# A two-helix minibinder against hypoxanthine-guanine phosphoribosyltransferase

The target is the purine salvage enzyme hypoxanthine-guanine phosphoribosyltransferase: MATRSPGVVISDDEPGYDLDLFCIPNHYAEDLERVFIPHGLIMDRTERLARDVMKEMGGHHIVALCVLKGGYKFFADLLDYIKALNRNSDRSIPMTVDFIRLKSYCNDQSTGDIKVIGGDDLSTLTGKNVLIVEDIIDTGKTMQTLLSLVRQYNPKMVKVASLLVKRTPRSVGYKPDFVGFEIPDKFVVGYALDYNEYFRDLNHVCVISETGKAKYKA

The starting binder has 66 residues: QSDAEIYAEFEQVLEDFKREFEAAEYIYYDGPIPITKAQYERMFMAIFEKLEAKFIALERKLAANQ

In silico complex, binder last:
């Protein structure tokens, strides 16, 4: 049985770093508790993830399937590293990018199905190495549903890369193939994670304060 | 406006985004005039913000149909 790497495991009692040690926009001074994952560590880990992806999925046509909402920085940085590796390979093979958005019909949960927006012709995934890219996995339920759908089109393989995986009792037990960081069940913002369109100018993954939650609540 | 029509607008918005993303990607990776990573990130940020504004508007329309 194949085991998934948990990535860099951040313990439940990890204190993080004082904000004063980092460049934090002044307008967030009371909105954040601690720097949880500094930007430099995110970038180094993301470069390593790209190498792991190419080791397992390289040498064949890769379709990078980006799940939209909030997560564009991780997707962009990961793909930048992957494209550099592919361009320098003796066996450079085309890589394509596609985007989807997932909506659930939770108010009318007659089936529990999700609505997939984009990926107009999923049959183009047939025979390809599909890499699904996500910024954070919480319960894993939506990803399990997406994987089930994608597998119906008979890709050569399907793998999932996520920058963050939360340790939460609400988890269905799903684990991605490529994990940046495994983190405690905390409300985090920054880098690829916004809150109501705020924190996009924050380069580090930080724990939001109660003041920040209230201030930027819709 | 029906939910089906709203979802069709979602699809169109996403298709426009994909086209803009591909154009920005070409400029950065394969274009004849080199640009910096910072310039590419600003282009991508602008494209993504446009997408998100349109998605928010459409999500409000779906909520109004409840």
């Amino acid at each position: 049985m194949a085991t998934r790497s948990p990535g860099v495991v951040i313990s439940d009692d990890e204190p993080g770093y004082d904000l004063d040690l980092f460049c934090i926009p002044n307008h967030y001074a009371e909105d954040l508790e601690r720097v949880f994952i500094p930007h430099g560590l995110i970038m180094d880990r993301t470069e390593r993830l790209a190498r792991d992806v190419m080791k397992e999925m390289g040498g064949h046509h890769i379709v990078a399937l980006c799940v939209l909402k909030g997560g564009y920085k991780f997707f962009a940085d990961l793909l930048d590293y992957i494209k550099a590796l592919n361009r320098n390979s003796d066996r450079s093979i085309p890589m394509t990018v596609d985007f989807i958005r997932l909506k659930s019909y939770c108010n009318d949960q007659s089936t529990g199905d999700i609505k997939v927006i984009g990926g107009d012709d999923l049959s183009t995934l047939t025979g390809k190495n599909v890499l699904i890219v996500e910024d954070i996995i919480d319960t894993g339920k939506t990803m399990q549903t997406l994987l089930s759908l994608v597998r119906q089109y008979n890709p050569k393989m399907v793998k999932v890369a996520s920058l963050l995986v939360k340790r939460t009792p609400r988890s269905v037990g799903y684990k991605p193939d490529f994990v940046g960081f495994e983190i405690p069940d905390k409300f985090v913002v920054g880098y690829a994670l916004d809150y109501n369109e705020y924190f996009r100018d924050l380069n580090h993954v930080c724990v939001i304060s109660e003041t920040g939650k209230a201030k930027y609540k819709a | 406006q029906s939910d089906a029509e709203i979802y069709a607008e979602f699809e169109q918005v996403l298709e426009d985004f994909k086209r803009e993303f591909e154009a920005a990607e070409y400029i950065y990776y394969d274009g004849p005039i080199p640009i910096t990573k910072a310039q590419y990130e600003r282009m991508f940020m602008a494209i993504f913000e446009k997408l998100e504004a349109k998605f928010i508007a459409l999500e409000r329309k779906l909520a109004a149909n409840q």

The target site combines nonpolar strand residues (Leu68, Val97, Phe99, Ile117) with a helix bearing Tyr72, Asp80 and Lys83. Charged loop residues, including Lys103, Asp120 and Arg200, border it. Below, residues numbered above 66 belong to the target and the rest to the binder.

All structures and binding effects come from computation, not measurement. Each mutant is made from, and compared with, the best design so far, called the reference.

## Along the first helix

The E15Q+E25R mutant is predicted to bind worse. Gln15 removes a negative charge near target Asp120, but Arg25 replaces the salt bridge partner of Lys83 with a positive side chain. That reversal may outweigh any relief, though the mutant cannot be placed reliably.

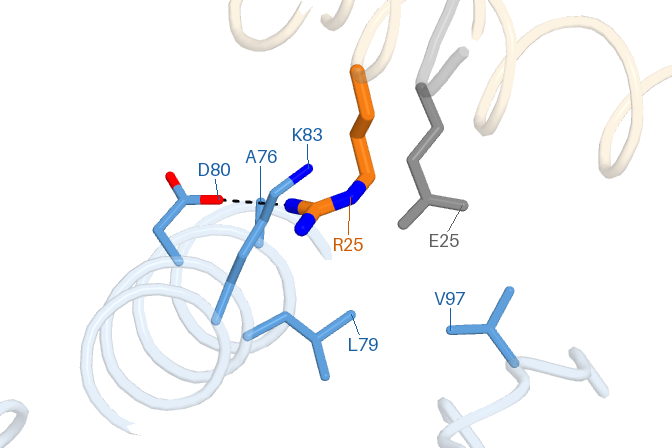
E25R near target Asp80 and Lys83, with the old side chain gray, the new one orange and target residues blue. In every panel, a dashed line is a polar contact in that particular model; a bond that most other predictions lack is treated as absent in the text.

When L14E is modelled, the complex is greatly destabilized. Binder Leu14 rests against Phe99 and Ile117, where burying a carboxylate is probably costly. No dependable pose emerges.

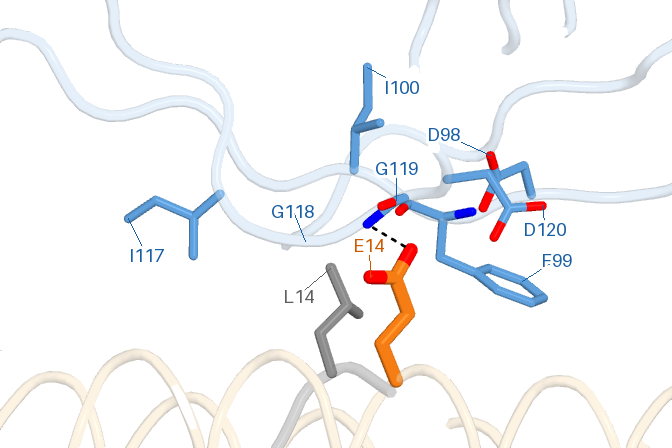
L14E beside target Phe99 and Ile117.

The binder carrying E11W+Y28R falls far below the reference in predicted binding, and its placement is uncertain. Glu11 touches Ile117 and hydrogen-bonds to the Gly118 backbone, whereas Tyr28 only grazes Asp80, so losing Glu11 seems the likelier cause.

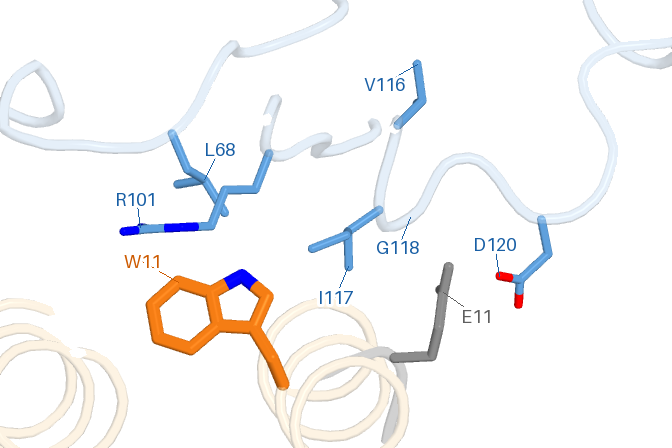
E11W laid onto the earlier pose, near target Ile117, Gly118 and Asp120.

Versus the reference, Y29F is expected to be the weaker binder. The change deletes only the hydroxyl that bonds to target Asp80, suggesting that this bond matters, although the mutant's own contacts are unresolved.

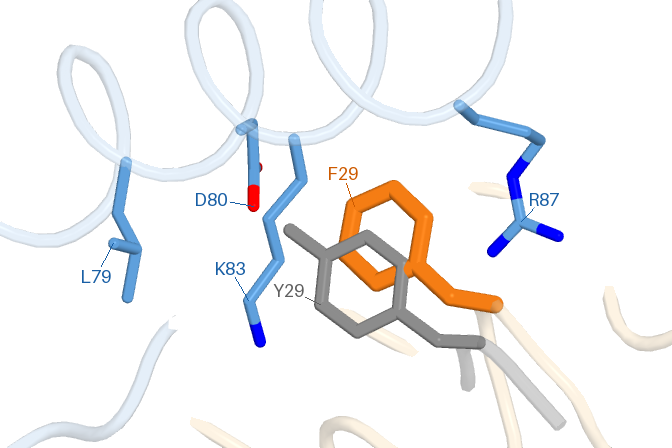
Y29F beside target Asp80 and Lys83.

## Across both helices

The E25A+M45Y mutant is predicted to bind far worse. Alanine cannot keep the Glu25 salt bridge to Lys83, and a rigid ring may fit against target Tyr72 less readily than flexible Met45. With no trustworthy pose, both explanations remain open.

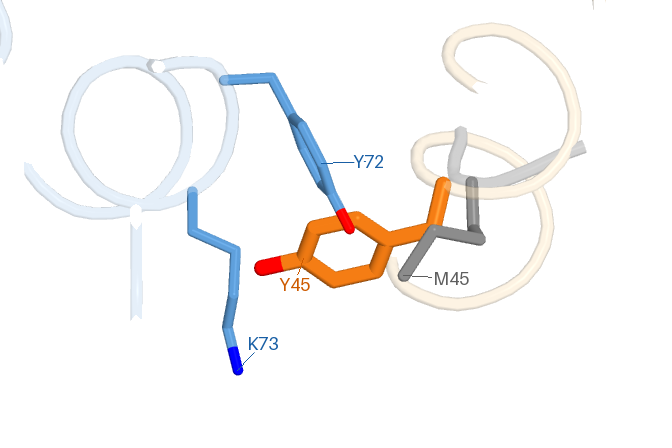
M45Y laid onto the earlier pose, near target Tyr72 and Lys73.

When F10E+E22Y is modelled, the complex is greatly stabilized. Glu10 keeps the Ile117 contact of Phe10 and adds a salt bridge to Lys103. Tyr22 hydrogen-bonds to the Val97 backbone, where Glu22 had no lasting partner. Either gain could offset the loss of the bridge between binder Glu52 and Arg200. This mutant becomes the reference.

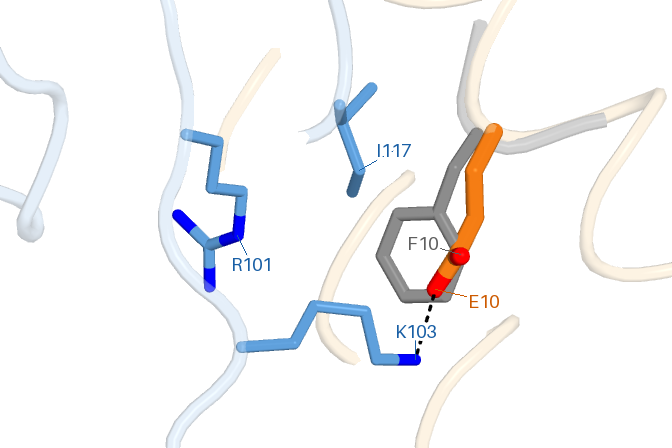
F10E among target Arg101, Lys103 and Ile117.

## Around target Tyr72

The binder carrying F44L outperforms the reference in predicted binding. Phe44 lies against Ala76, while Leu44 meets Tyr72. The smaller side chain may let the helices settle, since binder Phe21 now reaches Phe75, Tyr29 packs against Asp80, and Glu41 gains a backbone hydrogen bond to Tyr72. The change is kept.

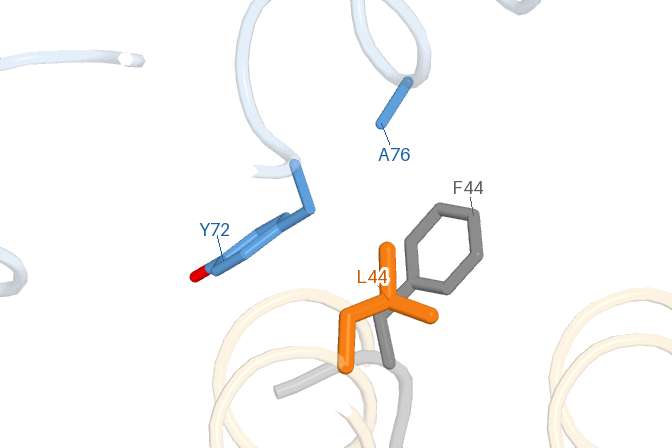
F44L beside target Tyr72 and Ala76.

Versus the reference, M45Q+F48Y is expected to bind about equally well. Gln45 only brushes Tyr72, against which methionine packs. Tyr48 keeps the Tyr72 contact of Phe48 but leaves Leu68 and Phe75. The sparser packing does not explain the even result, and the reference stands.

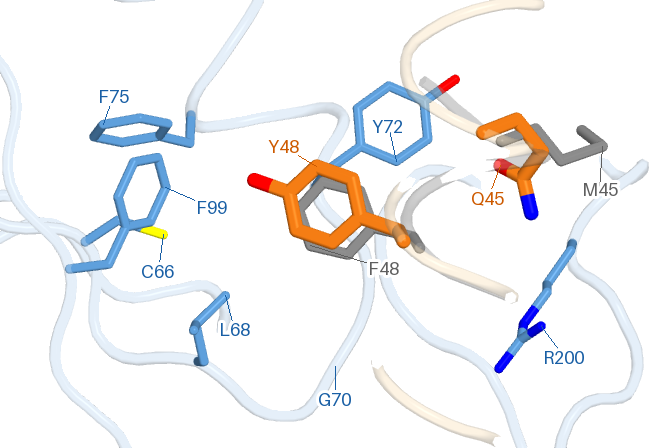
M45Q+F48Y near target Leu68, Tyr72, Phe75 and Arg200.

The E25M+F48Y mutant is predicted to bind better. Met25 trades the Lys83 salt bridge for nonpolar contact with Val97. Tyr48 again leaves Leu68 and Phe75, but here hydrogen-bonds to the Gly70 backbone and lies against Tyr72 and Arg200. Binder Met45 also gains contact with Arg200 and a backbone hydrogen bond to Tyr72. The value of Tyr48 may thus depend on its neighbours, or the gain may come from Met25. Both changes enter the reference.

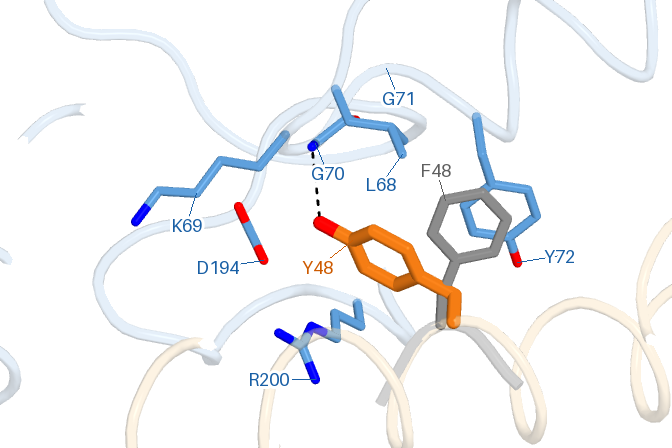
F48Y among target Gly70, Tyr72 and Arg200.

## Target Phe99 and the adjoining helix

When F21D is modelled, the complex is strongly destabilized. Binder Phe21 meets the ring of Phe99, a contact that short, charged aspartate is unlikely to replace. The mutant finds no convincing position on the target.

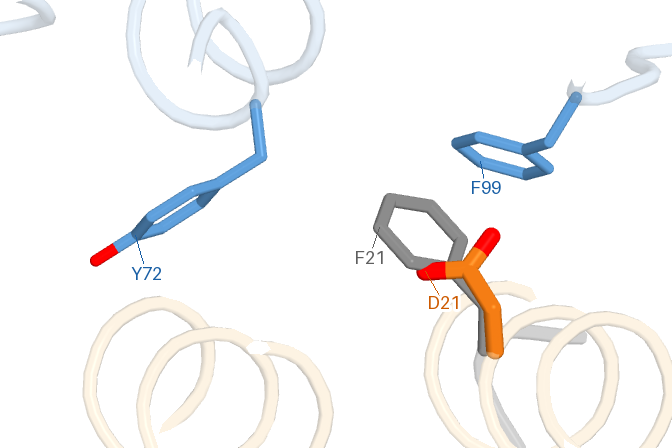
F21D near target Tyr72 and Phe99.

The binder carrying M25F+Y29Q badly underperforms the reference in predicted binding. Phe25 contacts Leu79 and Lys83 instead of Val97. Gln29 hydrogen-bonds to Asp80 and Arg87 but lacks the tyrosine's packing against Asp80, and binder Met45 loses its hold on Tyr72. The new contacts apparently cannot repay these losses.

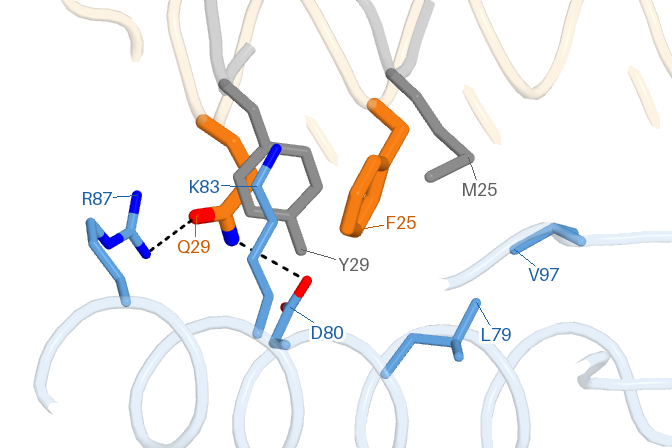
M25F+Y29Q with target Leu79, Asp80, Lys83, Arg87 and Val97.

Versus the reference, F17W+L62W is expected to be the weaker binder. Trp17 retains the Leu68 and Phe99 contacts and adds Tyr72. Trp62 presses against Lys103, which leucine scarcely reaches, while binder Glu10 switches its salt bridge from Lys103 to Arg101. The added bulk may disturb a favorable pairing.

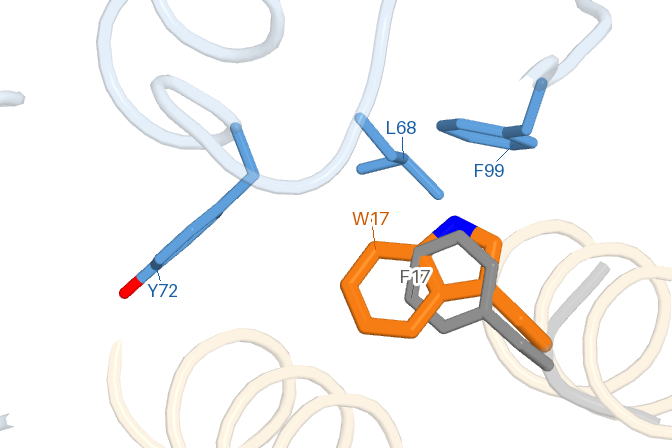
F17W among target Leu68, Tyr72 and Phe99.

The Y7F+F17L mutant is predicted to bind far worse. Phe7 packs against Lys115 and Ile117, where tyrosine makes only glancing target contact. Leu17, however, keeps Phe99 without reaching Leu68, and binder Glu11 loses Ile117 and its bond to Gly118. These losses plausibly dominate.

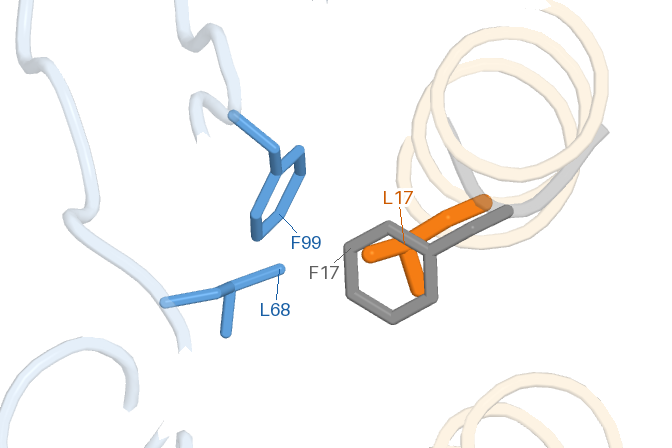
F17L beside target Leu68 and Phe99.

## The charged border and its neighbours

When E52Y+F55Y is modelled, the complex is destabilized. Tyr52 contacts Glu197 and Arg200 but forfeits the Glu52 salt bridge to Arg101. Tyr55 stays on Arg101 while losing Ile117, and the bond from Glu11 to Gly118 disappears. The new ring contacts seem poor compensation.

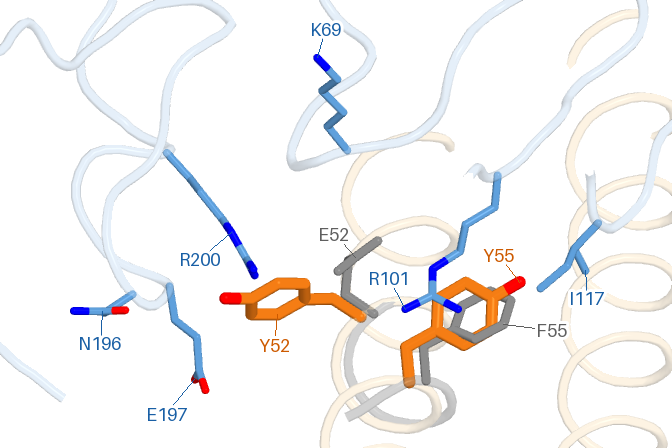
E52Y+F55Y near target Arg101, Ile117, Glu197 and Arg200.

The binder carrying E11D+Y28F trails the reference in predicted binding. Position 28 skims Asp80 with either ring. Asp11, one methylene shorter than glutamate, hardly reaches Ile117 or Gly118 and loses the hydrogen bond. Since the charge is unchanged, length probably matters here.

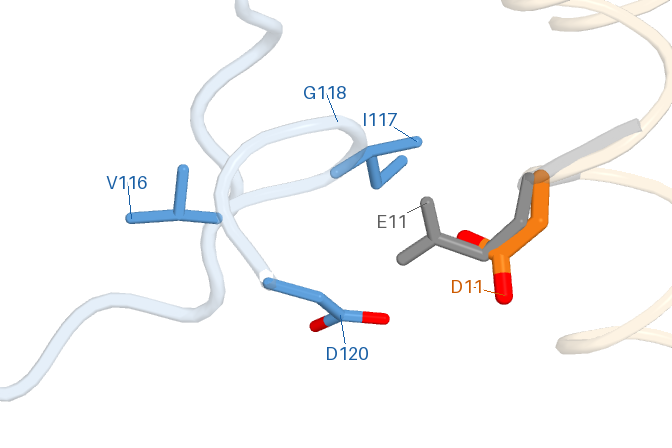
E11D beside target Ile117, Gly118 and Asp120.

Versus the reference, F17V+M45D is expected to be much the weaker binder. Val17 loses both Leu68 and Phe99. Asp45 hydrogen-bonds to Tyr72 but gives up methionine's packing against that ring and Arg200. Lost nonpolar contact at either position could account for the drop.

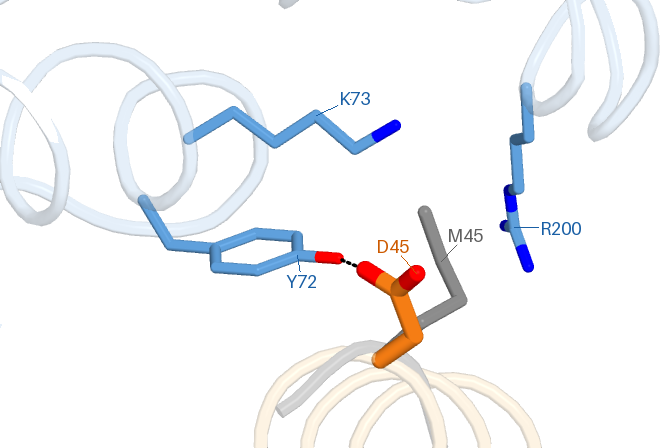
M45D near target Tyr72, Lys73 and Arg200.

## The whole interface

The best design carries F10E+E22Y+E25M+F44L+F48Y and is predicted to bind far better than the start: QSDAEIYAEEEQVLEDFKREFYAAMYIYYDGPIPITKAQYERMLMAIYEKLEAKFIALERKLAANQ

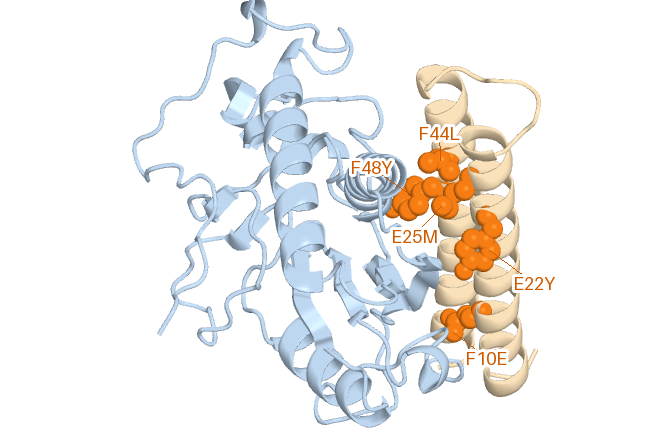
The final complex, with the target pale blue, the binder pale orange and side chains that differ from the start as orange spheres.

The predictions favor a nonpolar face on the target's strands: binder Leu14 against Phe99 and Ile117, Phe17 spanning Leu68 and Phe99, and Phe21 on Phe99. Nearby, they favor aliphatic side chains, with Met25 on Val97 and Leu44 and Met45 on Tyr72.

Around this core, they favor polar groups long enough to reach a partner. Binder glutamates 10, 11 and 52 meet Lys103, the Gly118 backbone and Arg101, respectively. Tyrosines 22, 29 and 48 bond to the Val97 backbone, Asp80 and the Gly70 backbone. Only positions 14, 21, 29 and 44 are tested singly, so the other preferences are inferred from paired changes.

The predictions disfavor acids at binder positions 14 and 21 and removal of the Tyr29 hydroxyl. Less certainly, they also disfavor enlarging or shrinking Phe17, shortening Glu11 or making it bulky, and replacing Met45 with tyrosine or aspartate.